Designing an antibody against a DUF6894 domain protein

This site asks a binder to satisfy charged and oily groups that lie side by side. A helix and neighbouring strands and loops mix acids, histidines and small polar residues with leucine, valine and phenylalanine, so covering a hydrophobic patch risks burying a charge without a partner. The target is a DUF6894 domain-containing protein from Lichenibacterium, and the binder is an antibody Fv. All structures and outcomes here are computed, and none has been checked by experiment.

Target sequence: MLFFFDTDDGEHRVADSSGTELPNETEAVEEAVSLLRDLSHAGVAPGAARAFAVRVRGPGGEDLYAATLQLRIERLG

Starting antibody: VH: EVQLLESGGGLVQPGGSLRLTCATSGFTLRRFALSWVRQAPGKGLEWVSSYGGRSGNTYYADSVKGRFTISRDNSKSTLSLHMNSLRAEDSALYFCAKGAPLPGGPSPLFSWGQGTLVTVSS VL: DIQMTQSPSTLSASVGDRVTITCRASQSIGYDLAWYQQKPGKAPKLLIYTADQLDSGVPSRFSGSGSGTEFTLTISSLQPDDFATYYCQHNLGYPITFGQGTKVEIK

Here is the predicted structure of the unmutated complex.
Amino acid sequence: MLFFFDTDDGEHRVADSSGTELPNETEAVEEAVSLLRDLSHAGVAPGAARAFAVRVRGPGGEDLYAATLQLRIERLG
Amino acid sequence: EVQLLESGGGLVQPGGSLRLTCATSGFTLRRFALSWVRQAPGKGLEWVSSYGGRSGNTYYADSVKGRFTISRDNSKSTLSLHMNSLRAEDSALYFCAKGAPLPGGPSPLFSWGQGTLVTVSS
Amino acid sequence: DIQMTQSPSTLSASVGDRVTITCRASQSIGYDLAWYQQKPGKAPKLLIYTADQLDSGVPSRFSGSGSGTEFTLTISSLQPDDFATYYCQHNLGYPITFGQGTKVEIK
């Protein structure tokens, strides 16, 4: 089953035109979470926030899932 | 910060071999599509080869297929291009470039190295 | 394979001019089109991806448009820093291909 993984790392939004063959939606969600974790390695500047997102689309290009992660570094005081 | 630094270029005779290396930092190497793009003196850009991110698939331009091999070492954060049976038309500045973190397929080339020069001459 | 054809090959313009560069694909590539700027002795720099999305830090005088087989890069008011060679590139699938380039020169 073909799934598409669009990414947004807070600077660039990139659509996946090729997709990946995975057995089912559970595996697609796991892949999205894994991608999201690796996107977050880009980090964020002190005193700033950055959002990371992965959108999972199905074989017909239909939206299935969205995974997001907010990374925030706040100065205390 | 994303950094890409090519090395290993030089002067080589036709039929010779050369290994280019791209040292990378600032991103999770195994996730991103990585590409070699070359530019002959006074000419345009030509895609040479790509290493798929998570898929690990490799892709080659027809002009280099069977002669060049792309490889990735995640532990050393390096991309390599092994070039065999070099021809005069392979003379170019070779750039390493980083794409998007897609599971497969190509993407825009967001970050580029400075290039390493390969000259194939008798 | 998808062939990318740019026009014009060379363009002479003055500071302040509106500049338009066209890129055509041999088959539909949807929006999977990027534009790069390259100055002599330098690596290419991404300007626009997904046909019309400006890369971070690219001046707003640059814009992209088009879909399918025909795409345009526009510089609304040419600046001295914009004299360079411009390339389009599709990223629909492998192999990736670039246009031949458009050199923008001072008139």
């Amino acid at each position: 089953m073909l799934f598409f993984f669009d990414t947004d790392d807070g600077e660039h939004r990139v659509a996946d035109s090729s997709g990946t063959e995975l057995p089912n939606e559970t595996e697609a969600v796991e892949e999205a979470v894994s991608l999201l974790r690796d996107l977050s390695h880009a980090g964020v500047a002190p005193g700033a926030a950055r959002a990371f997102a992965v959108r999972v689309r199905g074989p017909g290009g239909e939206d299935l899932y969205a995974a997001t992660l907010q990374l925030r570094i706040e100065r205390l005081g | 910060e994303v950094q890409l630094l090519e090395s290993g270029g030089g002067l080589v005779q036709p039929g010779g071999s050369l290994r280019l290396t791209c040292a990378t930092s600032g991103f999770t190497l195994r996730r991103f599509a990585l590409s070699w793009v070359r530019q002959a003196p006074g000419k345009g850009l030509e895609w040479v080869s790509s290493y798929g991110g998570r898929s690990g698939n490799t892709y080659y331009a027809d002009s280099v297929k069977g002669r060049f091999t792309i490889s990735r070492d995640n532990s050393k954060s390096t991309l390599s291009l092994h070039m065999n049976s070099l021809r005069a038309e392979d003379s170019a500045l070779y750039f390493c470039a980083k794409g998007a973190p897609l599971p497969g397929g190509p993407s825009p080339l967001f970050s580029w190295g400075q290039g390493t020069l390969v000259t194939v001459s008798s | 394979d998808i062939q990318m054809t740019q026009s014009p090959s060379t363009l002479s313009a003055s500071v302040g001019d509106r500049v338009t560069i066209t890129c055509r694909a041999s088959q539909s590539i949807g929006y999977d089109l990027a534009w790069y700027q390259q100055k002599p002795g330098k690596a290419p720099k991404l300007l626009i991806y997904t046909a019309d999305q400006l890369d971070s830090g690219v001046p707003s005088r640059f814009s992209g448009s088009g879909s399918g087989t025909e795409f345009t890069l526009t510089i609304s008011s040419l600046q001295p820093d914009d004299f360079a060679t411009y390339y389009c590139q599709h990223n629909l699938g492998y192999p990736i291909t670039f246009g031949q380039g458009t050199k923008v020169e001072i008139k």

Numbering is sequential along each chain, and antibody residues are marked heavy or light. Each trial edits the parent sequence, meaning the best design so far.

1. What does heavy P106→G + F110→Y do in CDR-H3? Prediction: The variant is expected to bind more weakly. In the parent sequence, heavy F110 lies against target H12 and V14, while heavy P106 only grazes target S18. The variant cannot be placed reliably, so a looser loop and an added hydroxyl both remain possible causes.

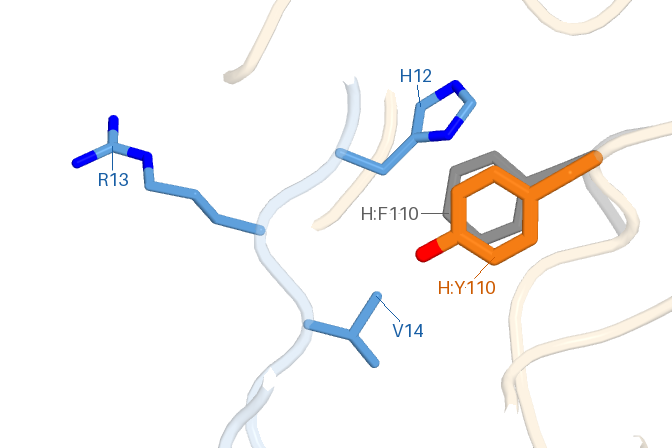
Heavy F110→Y near target H12, R13 and V14, with the old side chain gray, the new one orange and target residues blue. These views use one predicted model apiece and draw its polar contacts as dashes; the text follows the consensus of the predictions, so the two can differ.

2. How does heavy P108→Y + F110→L fare? Prediction: Affinity is expected to fall. A proline that skims target V14 becomes a bulky aromatic, and the ring against target H12 and V14 becomes aliphatic. No dependable binding mode emerges, leaving the two effects unresolved.

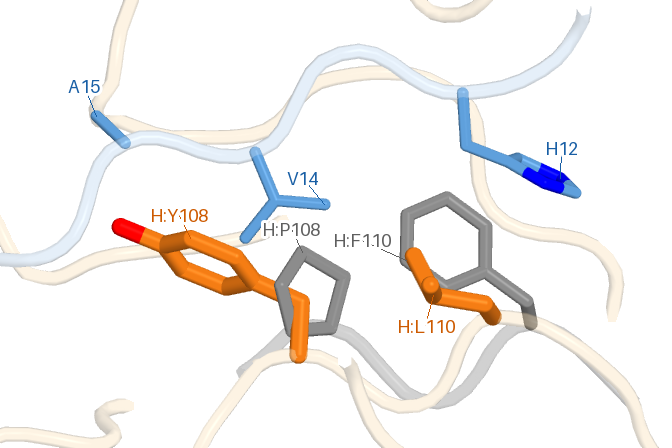
Heavy P108→Y and F110→L near target H12, V14 and A15.

3. What follows from heavy A100→S in CDR-H3? Prediction: Modelled binding is about the same. Serine keeps alanine's contact with target V14, suggesting room for a small neutral hydroxyl. Heavy P101 gains contact with target L35, while heavy R54 loses its packing against target E31. The parent sequence stays.

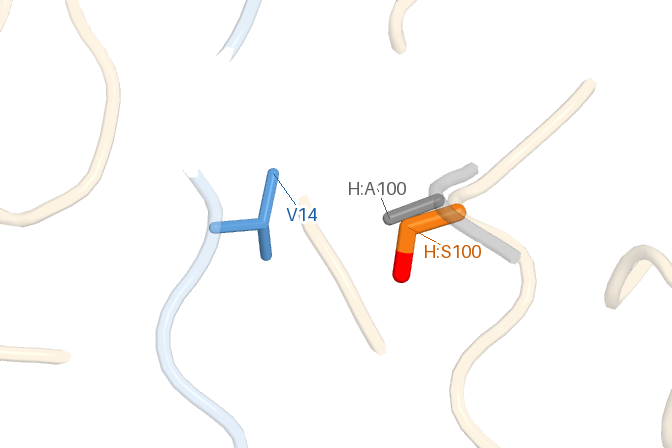
Heavy A100→S beside target V14.

4. What does heavy F32→Y do in CDR-H1? Prediction: This antibody is predicted to bind more tightly. Phenylalanine has no stable contact, whereas tyrosine hydrogen-bonds to target D9 and rests against target L39. A ring tipped with a hydroxyl seems well matched to an acid beside a hydrophobic residue. Heavy T28 also shifts its hydrogen bond from target H41 to the backbone of target D38. The edit is carried forward.

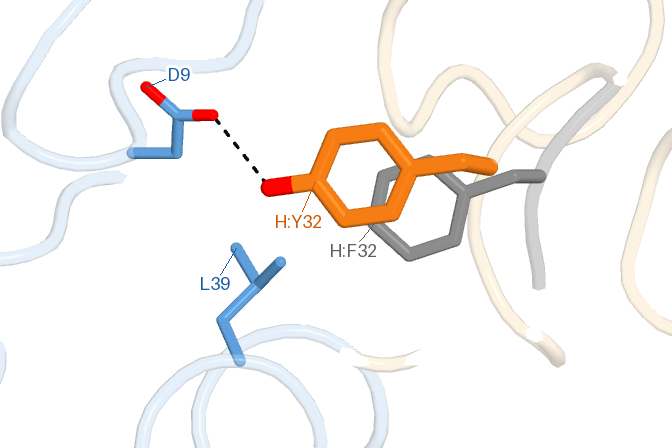
Heavy F32→Y with target D9 and L39.

5. How does CDR-H3 respond to heavy L102→N + P108→V? Prediction: Weaker binding is expected. Leucine spans target T7, V14 and D16, but asparagine touches only target L35, and valine loses proline's faint contact with target V14. Heavy P103 also leaves target F5. Reduced nonpolar coverage of the strands is a plausible cause, though neither edit is isolated.

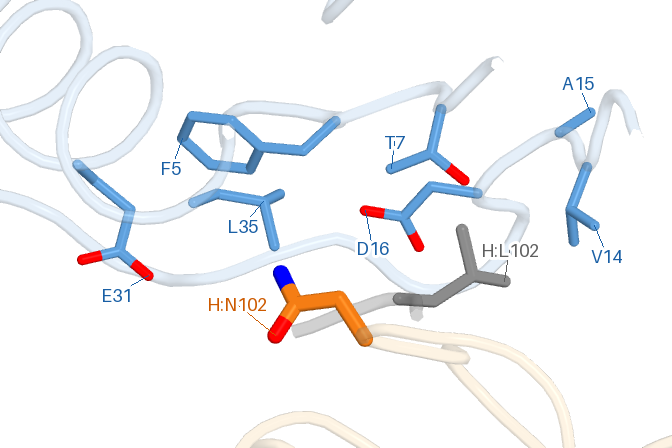
Heavy L102→N amid target residues including T7, V14, D16 and L35.

6. What is the effect of heavy T28→I + A100→D? Prediction: The pair is expected to reduce affinity sharply. It removes the hydroxyl available to the backbone of target D38 and puts a charge where alanine meets target V14. Either could be costly, and the modelled complex is too uncertain to distinguish them.

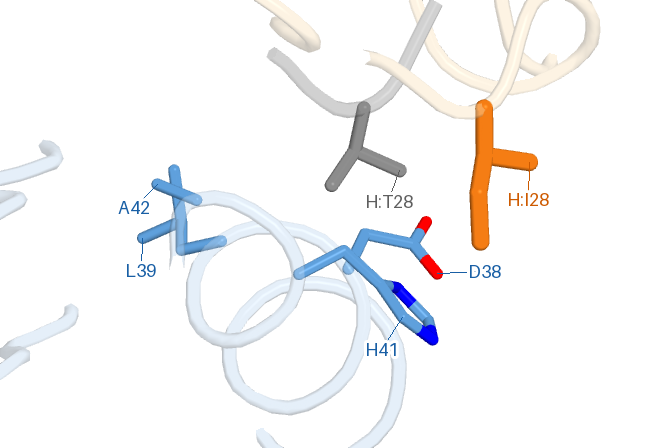
Heavy T28→I near target D38, L39, H41 and A42.

7. What comes of heavy A100→I + P103→F? Prediction: The variant is predicted to bind more weakly. Isoleucine still meets target V14, and phenylalanine extends proline's contact with target F5 to target T20, E31 and L35. However, heavy T28 and R30 both lose target D38. The added bulk in CDR-H3 may pull CDR-H1 out of position.

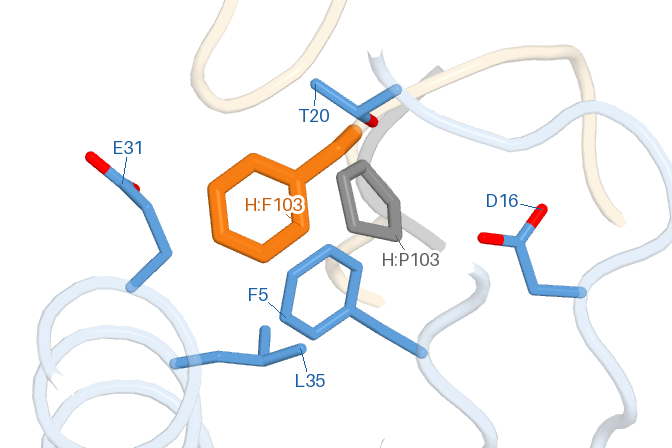
Heavy P103→F with target F5, T20, E31 and L35.

8. How does heavy P103→A + light Y49→D fare? Prediction: A large loss of affinity is expected. In the parent sequence, the proline sits against target F5 and the framework tyrosine against target H12. Shrinking one and making the other an acid may weaken both contacts, but the variant yields no trustworthy arrangement to confirm this.

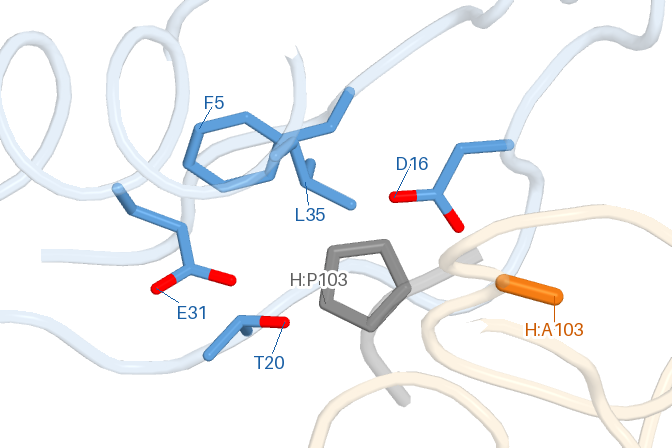
Heavy P103→A, laid onto the parent sequence's pose, near target F5, T20 and L35.

9. What does heavy R30→Y + Y32→D do to binding? Prediction: It is expected to reduce affinity. Heavy position 30 loses its salt bridge to target D38, and heavy position 32 loses target D9 and L39. Neither replacement finds a steady partner. Removing a positive charge and adding a negative one probably suits this acidic surface poorly.

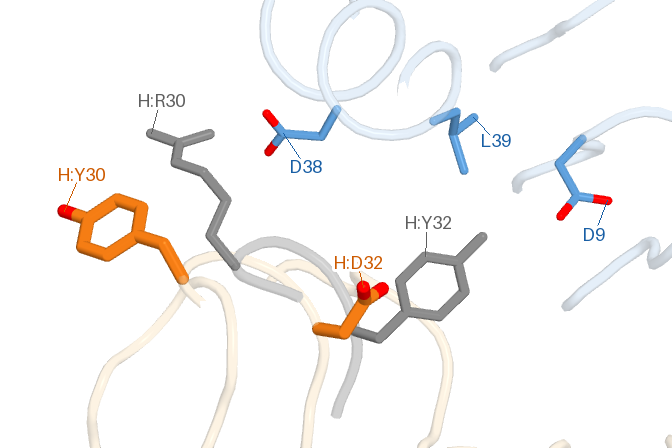
Heavy R30→Y and Y32→D with target D9, D38 and L39.

10. What about heavy R30→N + P101→H? Prediction: Modelled binding weakens. Proline contacts target T7 and L39, while histidine makes a backbone hydrogen bond with target T7 and touches target L35, D38 and L39. Asparagine, though, gives up the salt bridge to target D38, which heavy T28 also releases. The new contacts apparently fail to offset these losses.

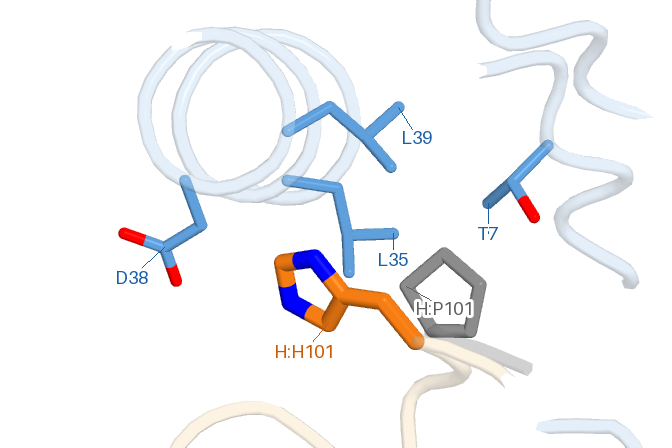
Heavy P101→H with target T7, L35, D38 and L39.

11. Where does heavy P101→A + P103→S lead? Prediction: This antibody is predicted to bind more weakly. Alanine only brushes target T7, L35 and L39, and serine trades contact with target F5 for hydrogen bonds to target T20 and E31. Heavy T28 and R30 lose target D38. The prolines may supply both nonpolar surface and a useful loop shape.

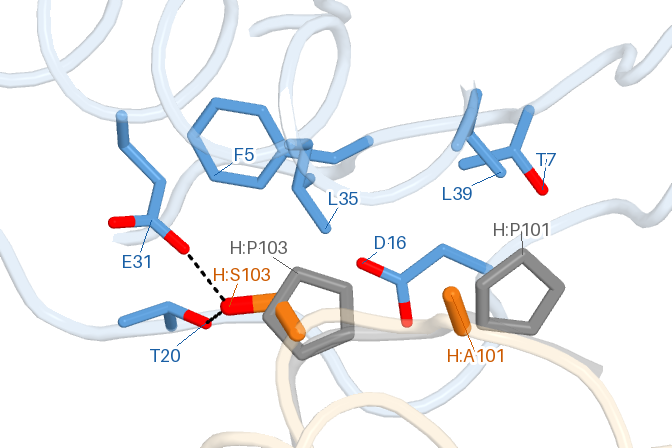
Heavy P101→A and P103→S near target F5, T7, T20, E31 and L39.

12. What results from heavy P103→S + G104→S? Prediction: Affinity is expected to drop. Heavy S103 leaves target F5 and hydrogen-bonds to target T20. Heavy S104 bonds to the backbone of target G19, where glycine merely skimmed target T20. Meanwhile heavy Y32 loses target D9 and L39, so these local bonds may come at the expense of the wider fit.

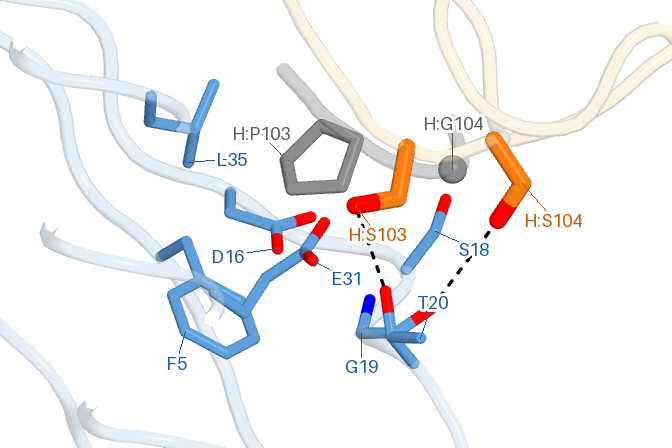
Heavy P103→S and G104→S near target F5, G19 and T20.

13. What does heavy T28→I do alone? Prediction: It is expected to reduce affinity. Isoleucine cannot make threonine's hydrogen bond to the backbone of target D38 and settles against target H41 instead. Heavy Y32 loses both its partners, suggesting that the threonine helps position CDR-H1.

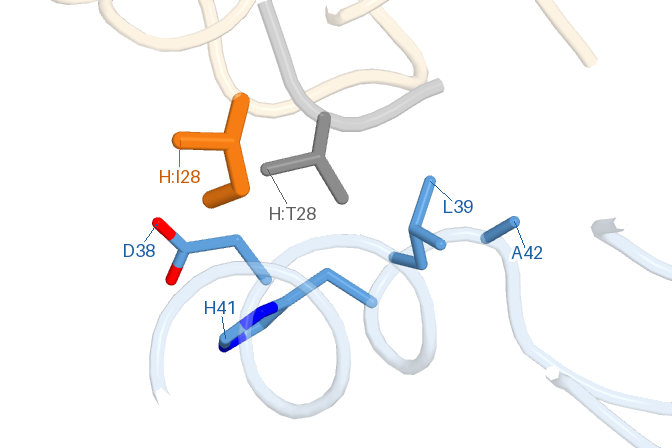
Heavy T28→I with target D38 and H41.

14. And heavy A100→D alone? Prediction: The variant is predicted to bind far more weakly, so this edit could account for the steep loss in trial 6. Its placement is unreliable, but alanine, serine and isoleucine all maintain contact with target V14. The likely problem is burying a charge against that hydrophobic side chain.

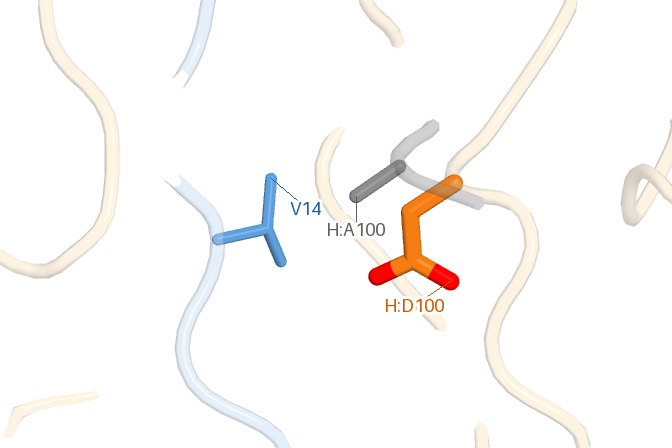
Heavy A100→D beside target V14.

15. How does heavy F110→L + light Q53→R fare? Prediction: Together they are expected to enhance affinity. Leucine keeps target H12 but releases target V14, which light Y49 now contacts while also bonding to the backbone of target R13. In CDR-L2, arginine lies against target R13 despite their like charges, where glutamine had no lasting contact. Repacking may explain the gain, but neither edit can be credited alone. Both are kept, and the result suggests that heavy P108→Y contributed to the loss in trial 2.

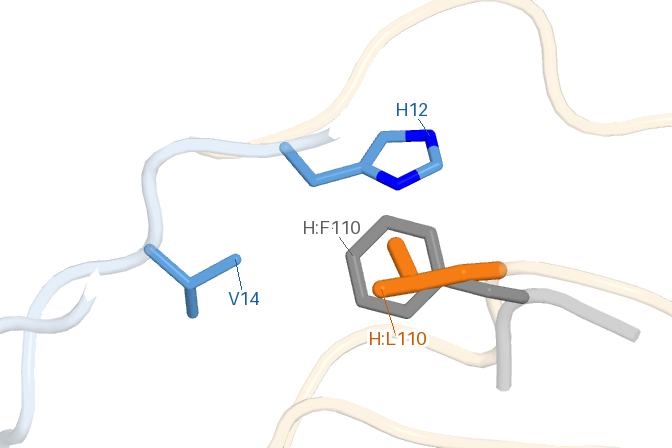
Heavy F110→L with target H12 and V14.

16. What follows from heavy G52→I + light Y94→L? Prediction: Tighter binding is expected. These CDR-H2 and CDR-L3 positions have no steady target contact before or after, so contacts do not explain the result. An indirect effect on loop shape is possible. Both edits join the parent sequence.

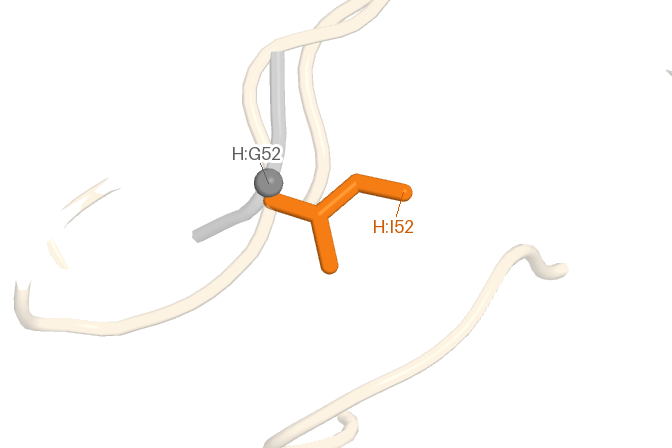
Heavy G52→I, with no target residue close enough to be drawn.

17. What does heavy R31→Y + Y32→W do in CDR-H1? Prediction: The antibody is predicted to bind much more weakly. Arginine forms salt bridges with target E31 and D38 and a hydrogen bond with target S34, whereas tyrosine only leans against target D38 and H41. Tryptophan loses target L39 and scarcely reaches target D9. Dismantling this polar network is the likely cause, though the edits' shares are unknown.

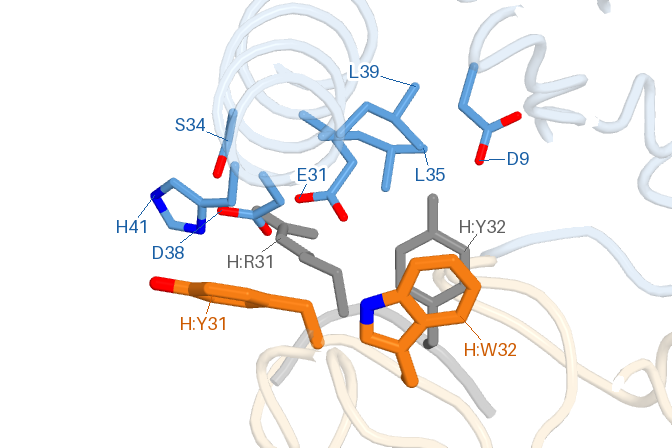
Heavy R31→Y and Y32→W with target D9, E31, S34, D38, L39 and H41.

The best design comes from trial 16 and carries heavy F32→Y + G52→I + F110→L with light Q53→R + Y94→L. It is predicted to bind far more tightly than the starting antibody, with a confidently modelled interface.

Final antibody: VH: EVQLLESGGGLVQPGGSLRLTCATSGFTLRRYALSWVRQAPGKGLEWVSSYIGRSGNTYYADSVKGRFTISRDNSKSTLSLHMNSLRAEDSALYFCAKGAPLPGGPSPLLSWGQGTLVTVSS VL: DIQMTQSPSTLSASVGDRVTITCRASQSIGYDLAWYQQKPGKAPKLLIYTADRLDSGVPSRFSGSGSGTEFTLTISSLQPDDFATYYCQHNLGLPITFGQGTKVEIK

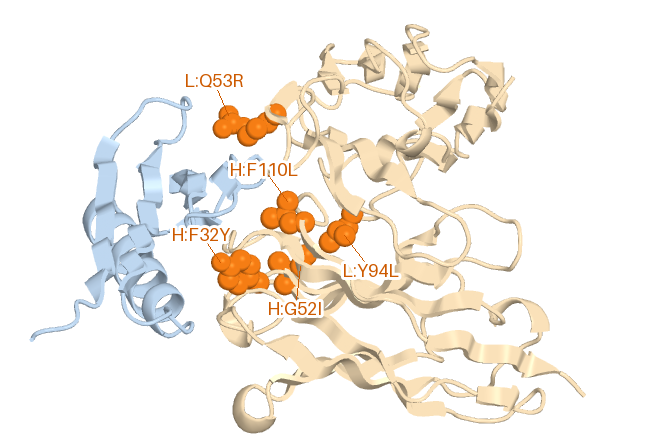
The final complex, with the target pale blue, the antibody pale orange and side chains that differ from the start as orange spheres.

Along the target's helix, the predictions favor positive charge and hydrogen-bond donors: heavy R30 and R31 for target E31 and D38, heavy R54 for target S34, and heavy T28 for the backbone of target D38. Heavy Y32, which links target D9 and L39, is the only gain traced to a single edit.

Over the strands, they favor compact nonpolar side chains: heavy P101, L102 and P103 across target F5, T7 and L39, and a small neutral residue at heavy position 100 against target V14. Heavy L110 and light Y49 cover target H12, while light D55 and D32 hydrogen-bond to target H12 and S17. Light R53, heavy L110, heavy I52 and light L94 are supported only as the pairs in which they arrive.

The predictions argue most clearly against an acid at heavy position 100 and against isoleucine at heavy position 28. Paired edits also caution against replacing the CDR-H1 arginines or the CDR-H3 prolines, and against gaining local contacts at the cost of the hold on target D38 and D9.